# Minibinder replacements against a prephenate dehydratase domain

The target is the prephenate dehydratase domain of *Pseudomonas aeruginosa* bifunctional chorismate mutase/prephenate dehydratase.

Target sequence: VAYLGPEGTFTQAAALKHFGNAVISTPMAAIDEVFREVAAGAVNFGVVPVENSTEGAVNHTLDSFLEHDMVICGEVELRIHHHLLVGETTKTDNITRIYSHAQSLAQCRKWLDSHYPSVERVAVSSNADAAKRVKSEWNSAAIAGDMAASLYDLSKLHEKIEDRPDNSTRFLIIGN

Starting binder: MTKKEKRIIKKQLRIMKELGEDWKNHPKNYFIALLYRLVKSGGLDDYSEEFRKAVLEIAKEKQ

Folding the sequences together gives this model.
Amino acid sequence: VAYLGPEGTFTQAAALKHFGNAVISTPMAAIDEVFREVAAGAVNFGVVPVENSTEGAVNHTLDSFLEHDMVICGEVELRIHHHLLVGETTKTDNITRIYSHAQSLAQCRKWLDSHYPSVERVAVSSNADAAKRVKSEWNSAAIAGDMAASLYDLSKLHEKIEDRPDNSTRFLIIGN
Amino acid sequence: MTKKEKRIIKKQLRIMKELGEDWKNHPKNYFIALLYRLVKSGGLDDYSEEFRKAVLEIAKEKQ
Repeated sequence: VAYLGPEGTFTQAAALKHFGNAVISTPMAAIDEVFREVAAGAVNFGVVPVENSTEGAVNHTLDSFLEHDMVICGEVELRIHHHLLVGETTKTDNITRIYSHAQSLAQCRKWLDSHYPSVERVAVSSNADAAKRVKSEWNSAAIAGDMAASLYDLSKLHEKIEDRPDNSTRFLIIGN
Repeated sequence: MTKKEKRIIKKQLRIMKELGEDWKNHPKNYFIALLYRLVKSGGLDDYSEEFRKAVLEIAKEKQ
């Protein structure tokens, strides 16, 4: 099963939820790459995001459907929970930087304004990358989900910090 | 409508034509069902009103 990577993302969580934890899954760098791998028969299925409840349709997925004759085999909806994650050695009284994907920072903006109003917010390529960076830094935190926390052995300093409790993402299972 | 929006509509109409009378029961029919759900959920609010109306009309036909 191909999915939009990297490891530790909500797309991986969707793949595991649909196929079970024993599935052999391969992260891809782009949504179109997932479509190409399925179309070529290199994998039987792909998992891609199609809609987020706060951000709307995922345009890259719609674009890829224009270029490929894919079948929609199923869907998974995940409630998105963002956590403020720290490493084992983090000085939690002296956090100077918070990493996350730009979208996740936006989804937690009010919470961050209230709890960390003067802390620098640094957009990175993914929530999983943010979690990875925090593993090695003593003064940083990341906004990411449960899978990223588990993957990098991070602690949840604050749980469920998203501004809107009804934040969900819908994923499609695609095939030939 | 934008160029992308026109391509989406053209693709859906082509799928319906290729599948004939059985298109609504065929696995490839899910594309219009997806588009319809996205219109209803607000997921395509950034798309033109003309496009959203076209999606609703196609989904209404043969439902």

All structures are predicted, and every effect comes from comparing computed interfaces rather than from measurement.

## 1. Y30N, S41K, G43F, K53E

The Y30N/S41K/G43F/K53E mutant is predicted to bind slightly more avidly than the starting design. In binder helix 2, N30 keeps the tyrosine's contact with target I72 and adds a hydrogen bond to its backbone. K41 turns the serine's hydrogen bond with target E51 into a salt bridge, although it lies near the target's positive R170. Binder R37 also pairs with E51.

In the following loop, F43 trades glycine's backbone hydrogen bond with target A57 for ring packing against target E51 and G56. Position 53, in helix 3, makes no lasting contact. No single replacement can take the credit, and all four enter the running best.

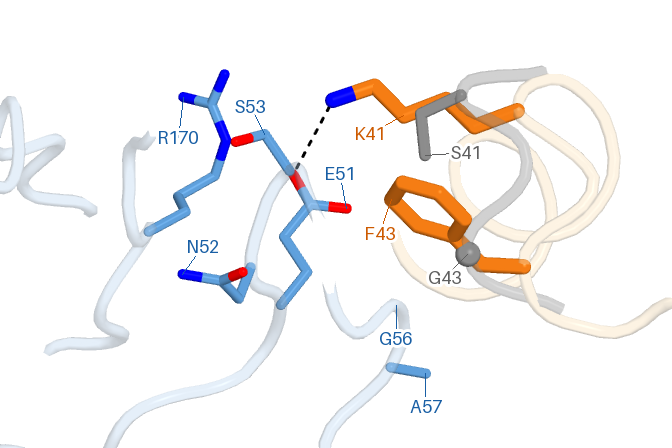
G43F and S41K near target E51, G56, A57 and R170, with old side chains gray, new ones orange and target residues blue. Only one of the repeated predictions is pictured each time, with dashes for its possible hydrogen bonds; some don't hold up in repeat predictions, and the text doesn't count them.

## 2. L35M

Adding L35M to the binder should make no real difference to predicted binding. Both leucine and methionine only graze target L62 from helix 2, so exchanging these hydrophobic side chains probably buries little new surface. Binder K11 loses a hydrogen bond to the backbone of target L66, at no evident cost. The running best keeps L35.

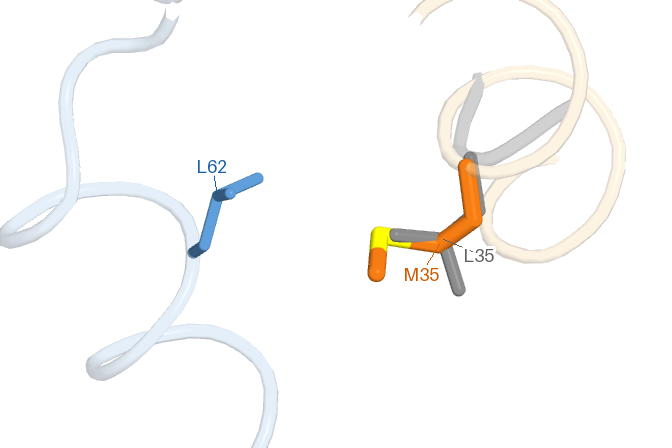
L35M beside target L62.

## 3. E21D

E21D: essentially no change in computed binding. This binder loop residue becomes shorter but stays negative, and neither form holds a contact with the target. The replacement is not kept.

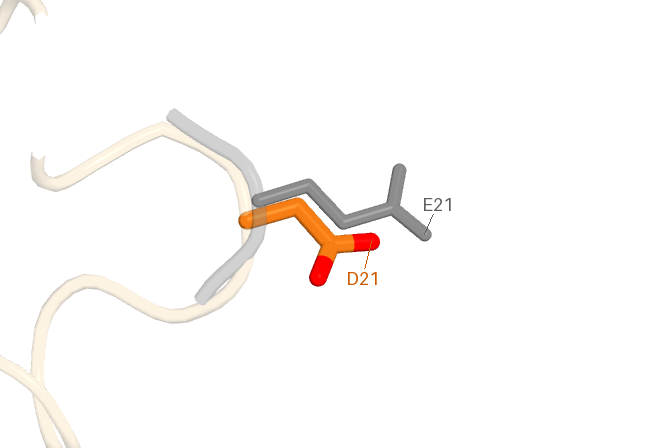
E21D, with no target residue near enough to draw.

## 4. K41D

If the binder is edited by K41D, it is expected to bind about as strongly. Lysine pairs with target E51 and sits near the like charge of target R170, while aspartate does the reverse. Either charge thus meets one attraction and one repulsion, which may explain the tie. Elsewhere, binder R7 and K11 lose their salt bridges, and binder K28 gains one with target D69. K41 stays.

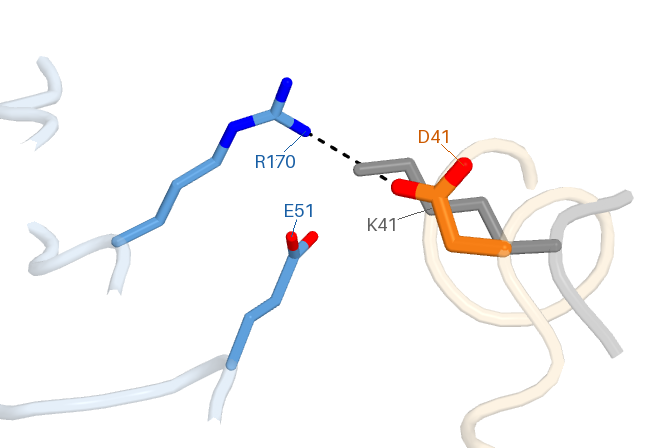
K41D with target E51 and R170.

## 5. N30G

The N30G mutant is predicted to bind much as the running best does. Glycine gives up the hydrogen bond to the backbone of target I72 and most of the packing there, suggesting that these helix 2 contacts contribute little. The running best retains N30.

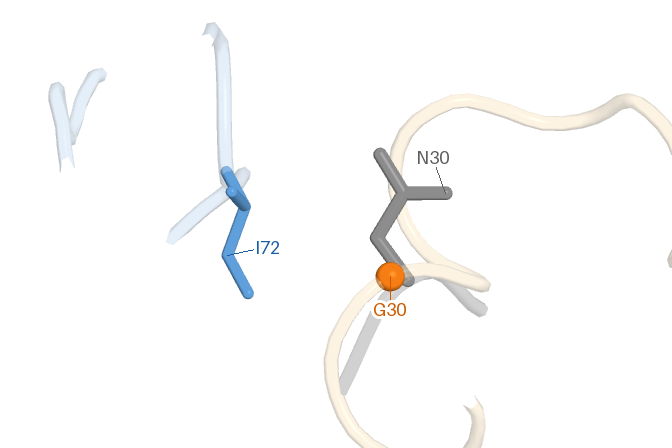
N30G next to target I72.

## 6. Q12M, N29A, N30G, L34W

Adding Q12M, N29A, N30G and L34W should leave modelled binding about the same. In helix 2, L34 rests against target V50 and I72. The larger tryptophan reaches target V50, L62 and F65 and hydrogen-bonds to target E51. G30 again loosens its hold on I72, and binder positions 12 and 29 stay out of contact. There seems to be room for a large ring at position 34, but the set brings no net gain and is dropped.

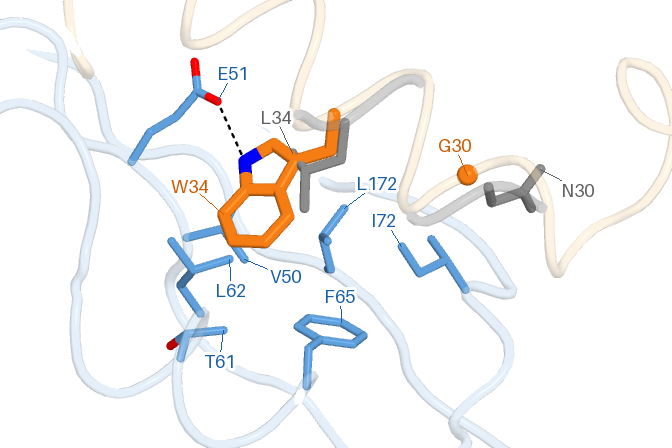
L34W and N30G among target V50, E51, L62, F65 and I72.

## 7. I8L, R14H, F31Y, F43Y

I8L, R14H, F31Y and F43Y: no appreciable change in predicted binding. In helix 1, L8 meets target L66 as isoleucine does, and H14 loses arginine's glancing contact with target D69. Both tyrosines preserve the phenylalanines' packing, Y31 against target F65 and Y43 against target E51 and G56. Y31 also hydrogen-bonds to the backbone of target L62. The largely conserved packing plausibly explains the tie, and the running best stands.

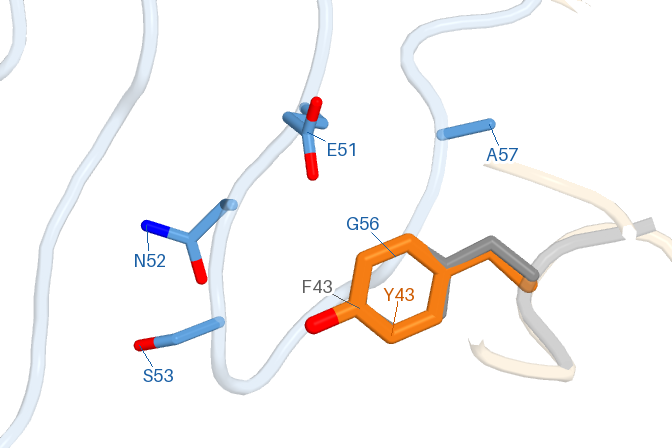
F43Y by target E51, S53 and G56.

## 8. N29S, N30D, L35Q, R52K

With N29S, N30D, L35Q and R52K, the binder is expected to bind less strongly. D30 keeps asparagine's contacts with target I72, Q35 loses leucine's light touch on target L62, and binder positions 29 and 52 have no stable partner. Binder L34 shifts from target V50 and I72 to F65. Added charge and polarity beside this hydrophobic patch may disturb how helix 2 sits, though no one replacement is isolated. None is kept.

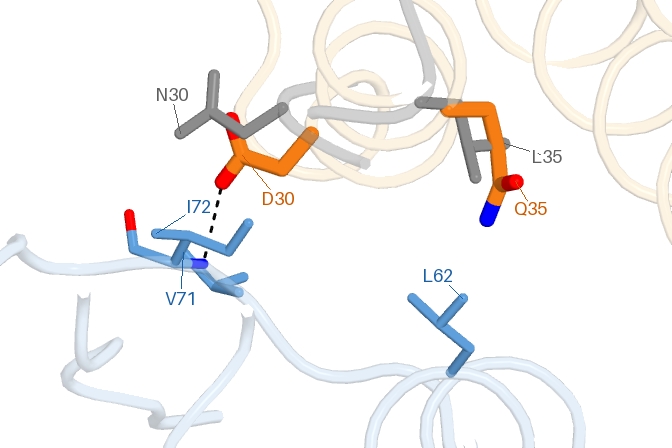
N30D and L35Q near target L62, V71 and I72.

## 9. F31V

The F31V mutant is predicted to bind slightly more avidly than the running best. Valine, like phenylalanine, lies against target F65, so a small hydrophobic side chain appears sufficient at this helix 2 position. The contacts do not explain the gain. V31 joins the running best.

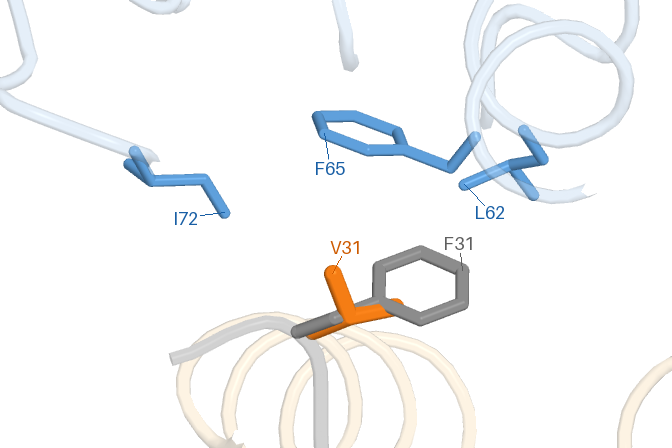
F31V with target L62, F65 and I72.

## 10. Q12M, E21D, D22N, V31F

Adding Q12M, E21D, D22N and V31F should make predicted binding tighter. Position 31 returns to phenylalanine and still contacts target F65, while M12 in helix 1 and loop residues D21 and N22 form no lasting contacts. The hydrogen bond to the backbone of target L66 passes from binder K11 to R7, and K11 now leans on F65. Helix 1 may settle differently, but the cause of the gain is unclear, particularly as valine is slightly preferred in design 9. All four carry forward.

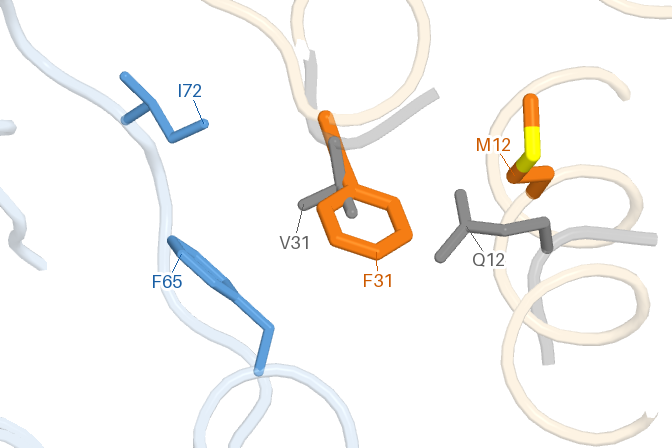
V31F and Q12M, with target F65 and I72.

## 11. N29H, L34K, L35F, K41L

N29H, L34K, L35F and K41L: a far worse binder by prediction. This design cannot be placed reliably on the target, so its contacts are unknown. In the running best, N29 touches target I72, L34 covers target V50 and I72, L35 grazes target L62 and K41 pairs with target E51. Burying lysine at position 34 is a plausible culprit, since bulky but uncharged tryptophan is tolerated in design 6. The other helix 2 replacements may contribute too, and all are discarded.

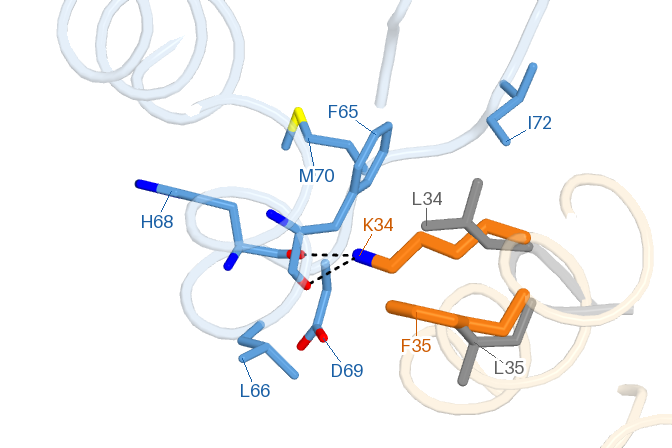
L34K and L35F, with the old binder laid onto the new pose near target F65, L66 and I72.

## 12. K4H, R7F, N29F, R37N

If the binder is edited by K4H, R7F, N29F and R37N, it is expected to bind far less strongly. Again, no dependable placement emerges. Besides altering N29 next to target I72, the set removes three basic residues that meet target acids: K4 pairs with D63, R7 with E67, and R37 with E51 and E75. Losing salt bridges on two helices at once probably accounts for much of the drop, though their separate shares are unknown. The running best is unchanged.

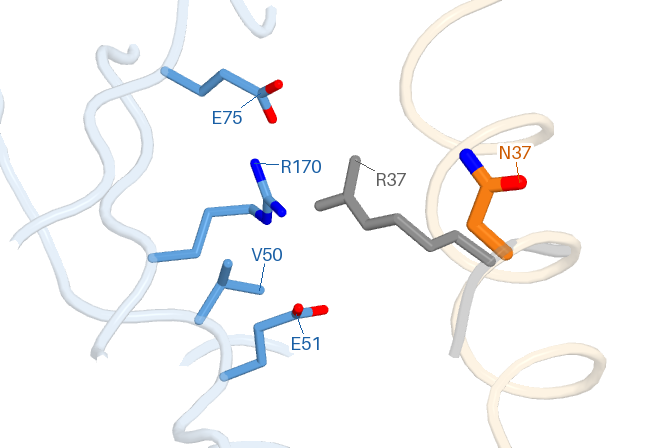
R37N near target V50, E51, E75 and R170.

## 13. M16K, N29A, A33P

The M16K/N29A/A33P mutant is predicted to bind a little more avidly than the running best. A29 loses asparagine's contact with target I72, and binder positions 16 and 33 stay off the interface. Proline might adjust the early part of helix 2, but the contacts offer no explanation. All three replacements are kept.

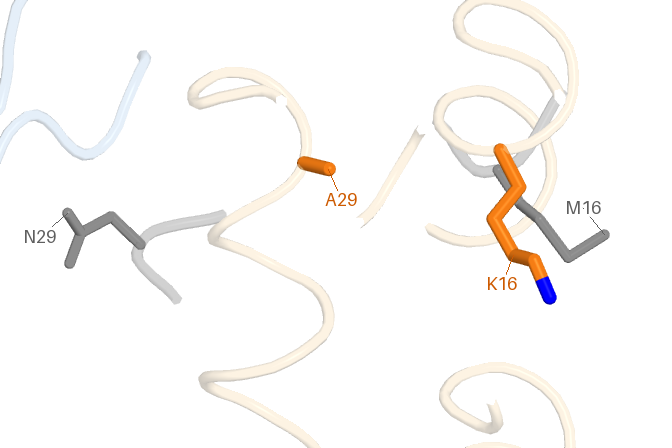
N29A and M16K, with the old binder laid onto the new pose and no target residue close enough to draw.

## 14. R7Q, F43H, Y47F, R52K

Adding R7Q, F43H, Y47F and R52K should make modelled binding weaker. Q7 still touches target L66 but loses arginine's hydrogen bond to that backbone and its salt bridge with target E67. Lacking a hydroxyl, loop residue F47 loses the hydrogen bond to target N59. H43 gives up packing against target S53 but gains hydrogen bonds to target E51 and A57, and position 52 remains uninvolved. Binder L34 and L38 also lose some packing. The losses seem to outweigh the gains, and the set is rejected.

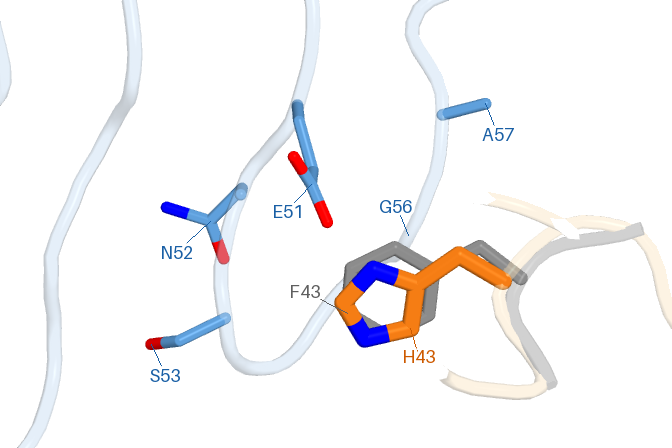
F43H beside target E51, S53, G56 and A57.

## The final design

Design 13 is the overall best: MTKKEKRIIKKMLRIKKELGDNWKNHPKANFIPLLYRLVKKGFLDDYSEEFREAVLEIAKEKQ

It carries Q12M, M16K, E21D, D22N, N29A, Y30N, A33P, S41K, G43F and K53E. It is predicted to bind far better than the start, with moderate confidence in the modelled interface.

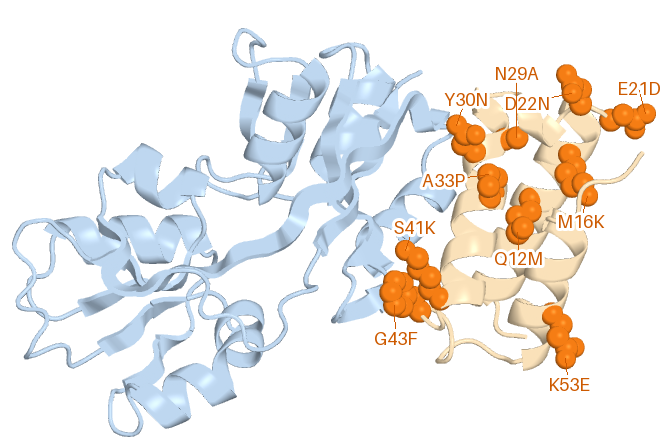
The final complex, with the target pale blue, the binder pale orange and side chains that differ from the start as orange spheres.

## What this target wants

The predictions favor hydrophobic packing bordered by positive charge. Binder I8, F31, L34 and L38 cover target V50, L62, F65, L66 and I72, and size seems flexible at positions 31 and 34. Basic binder residues K4, R7, K11 and R37 meet the target's acidic D63, E67, D69 and E51/E75, respectively. The favored loop has an aromatic ring at position 43 against target E51 and G56, and a tyrosine at 47 bonded to target N59. Binder position 41 accepts either charge, and the hydrogen bond from position 30 appears dispensable.

The predictions argue against charged or polar residues at binder positions 34 and 35, and against stripping the basic side chains or the Y47 hydroxyl, although each warning rests on replacements made in groups.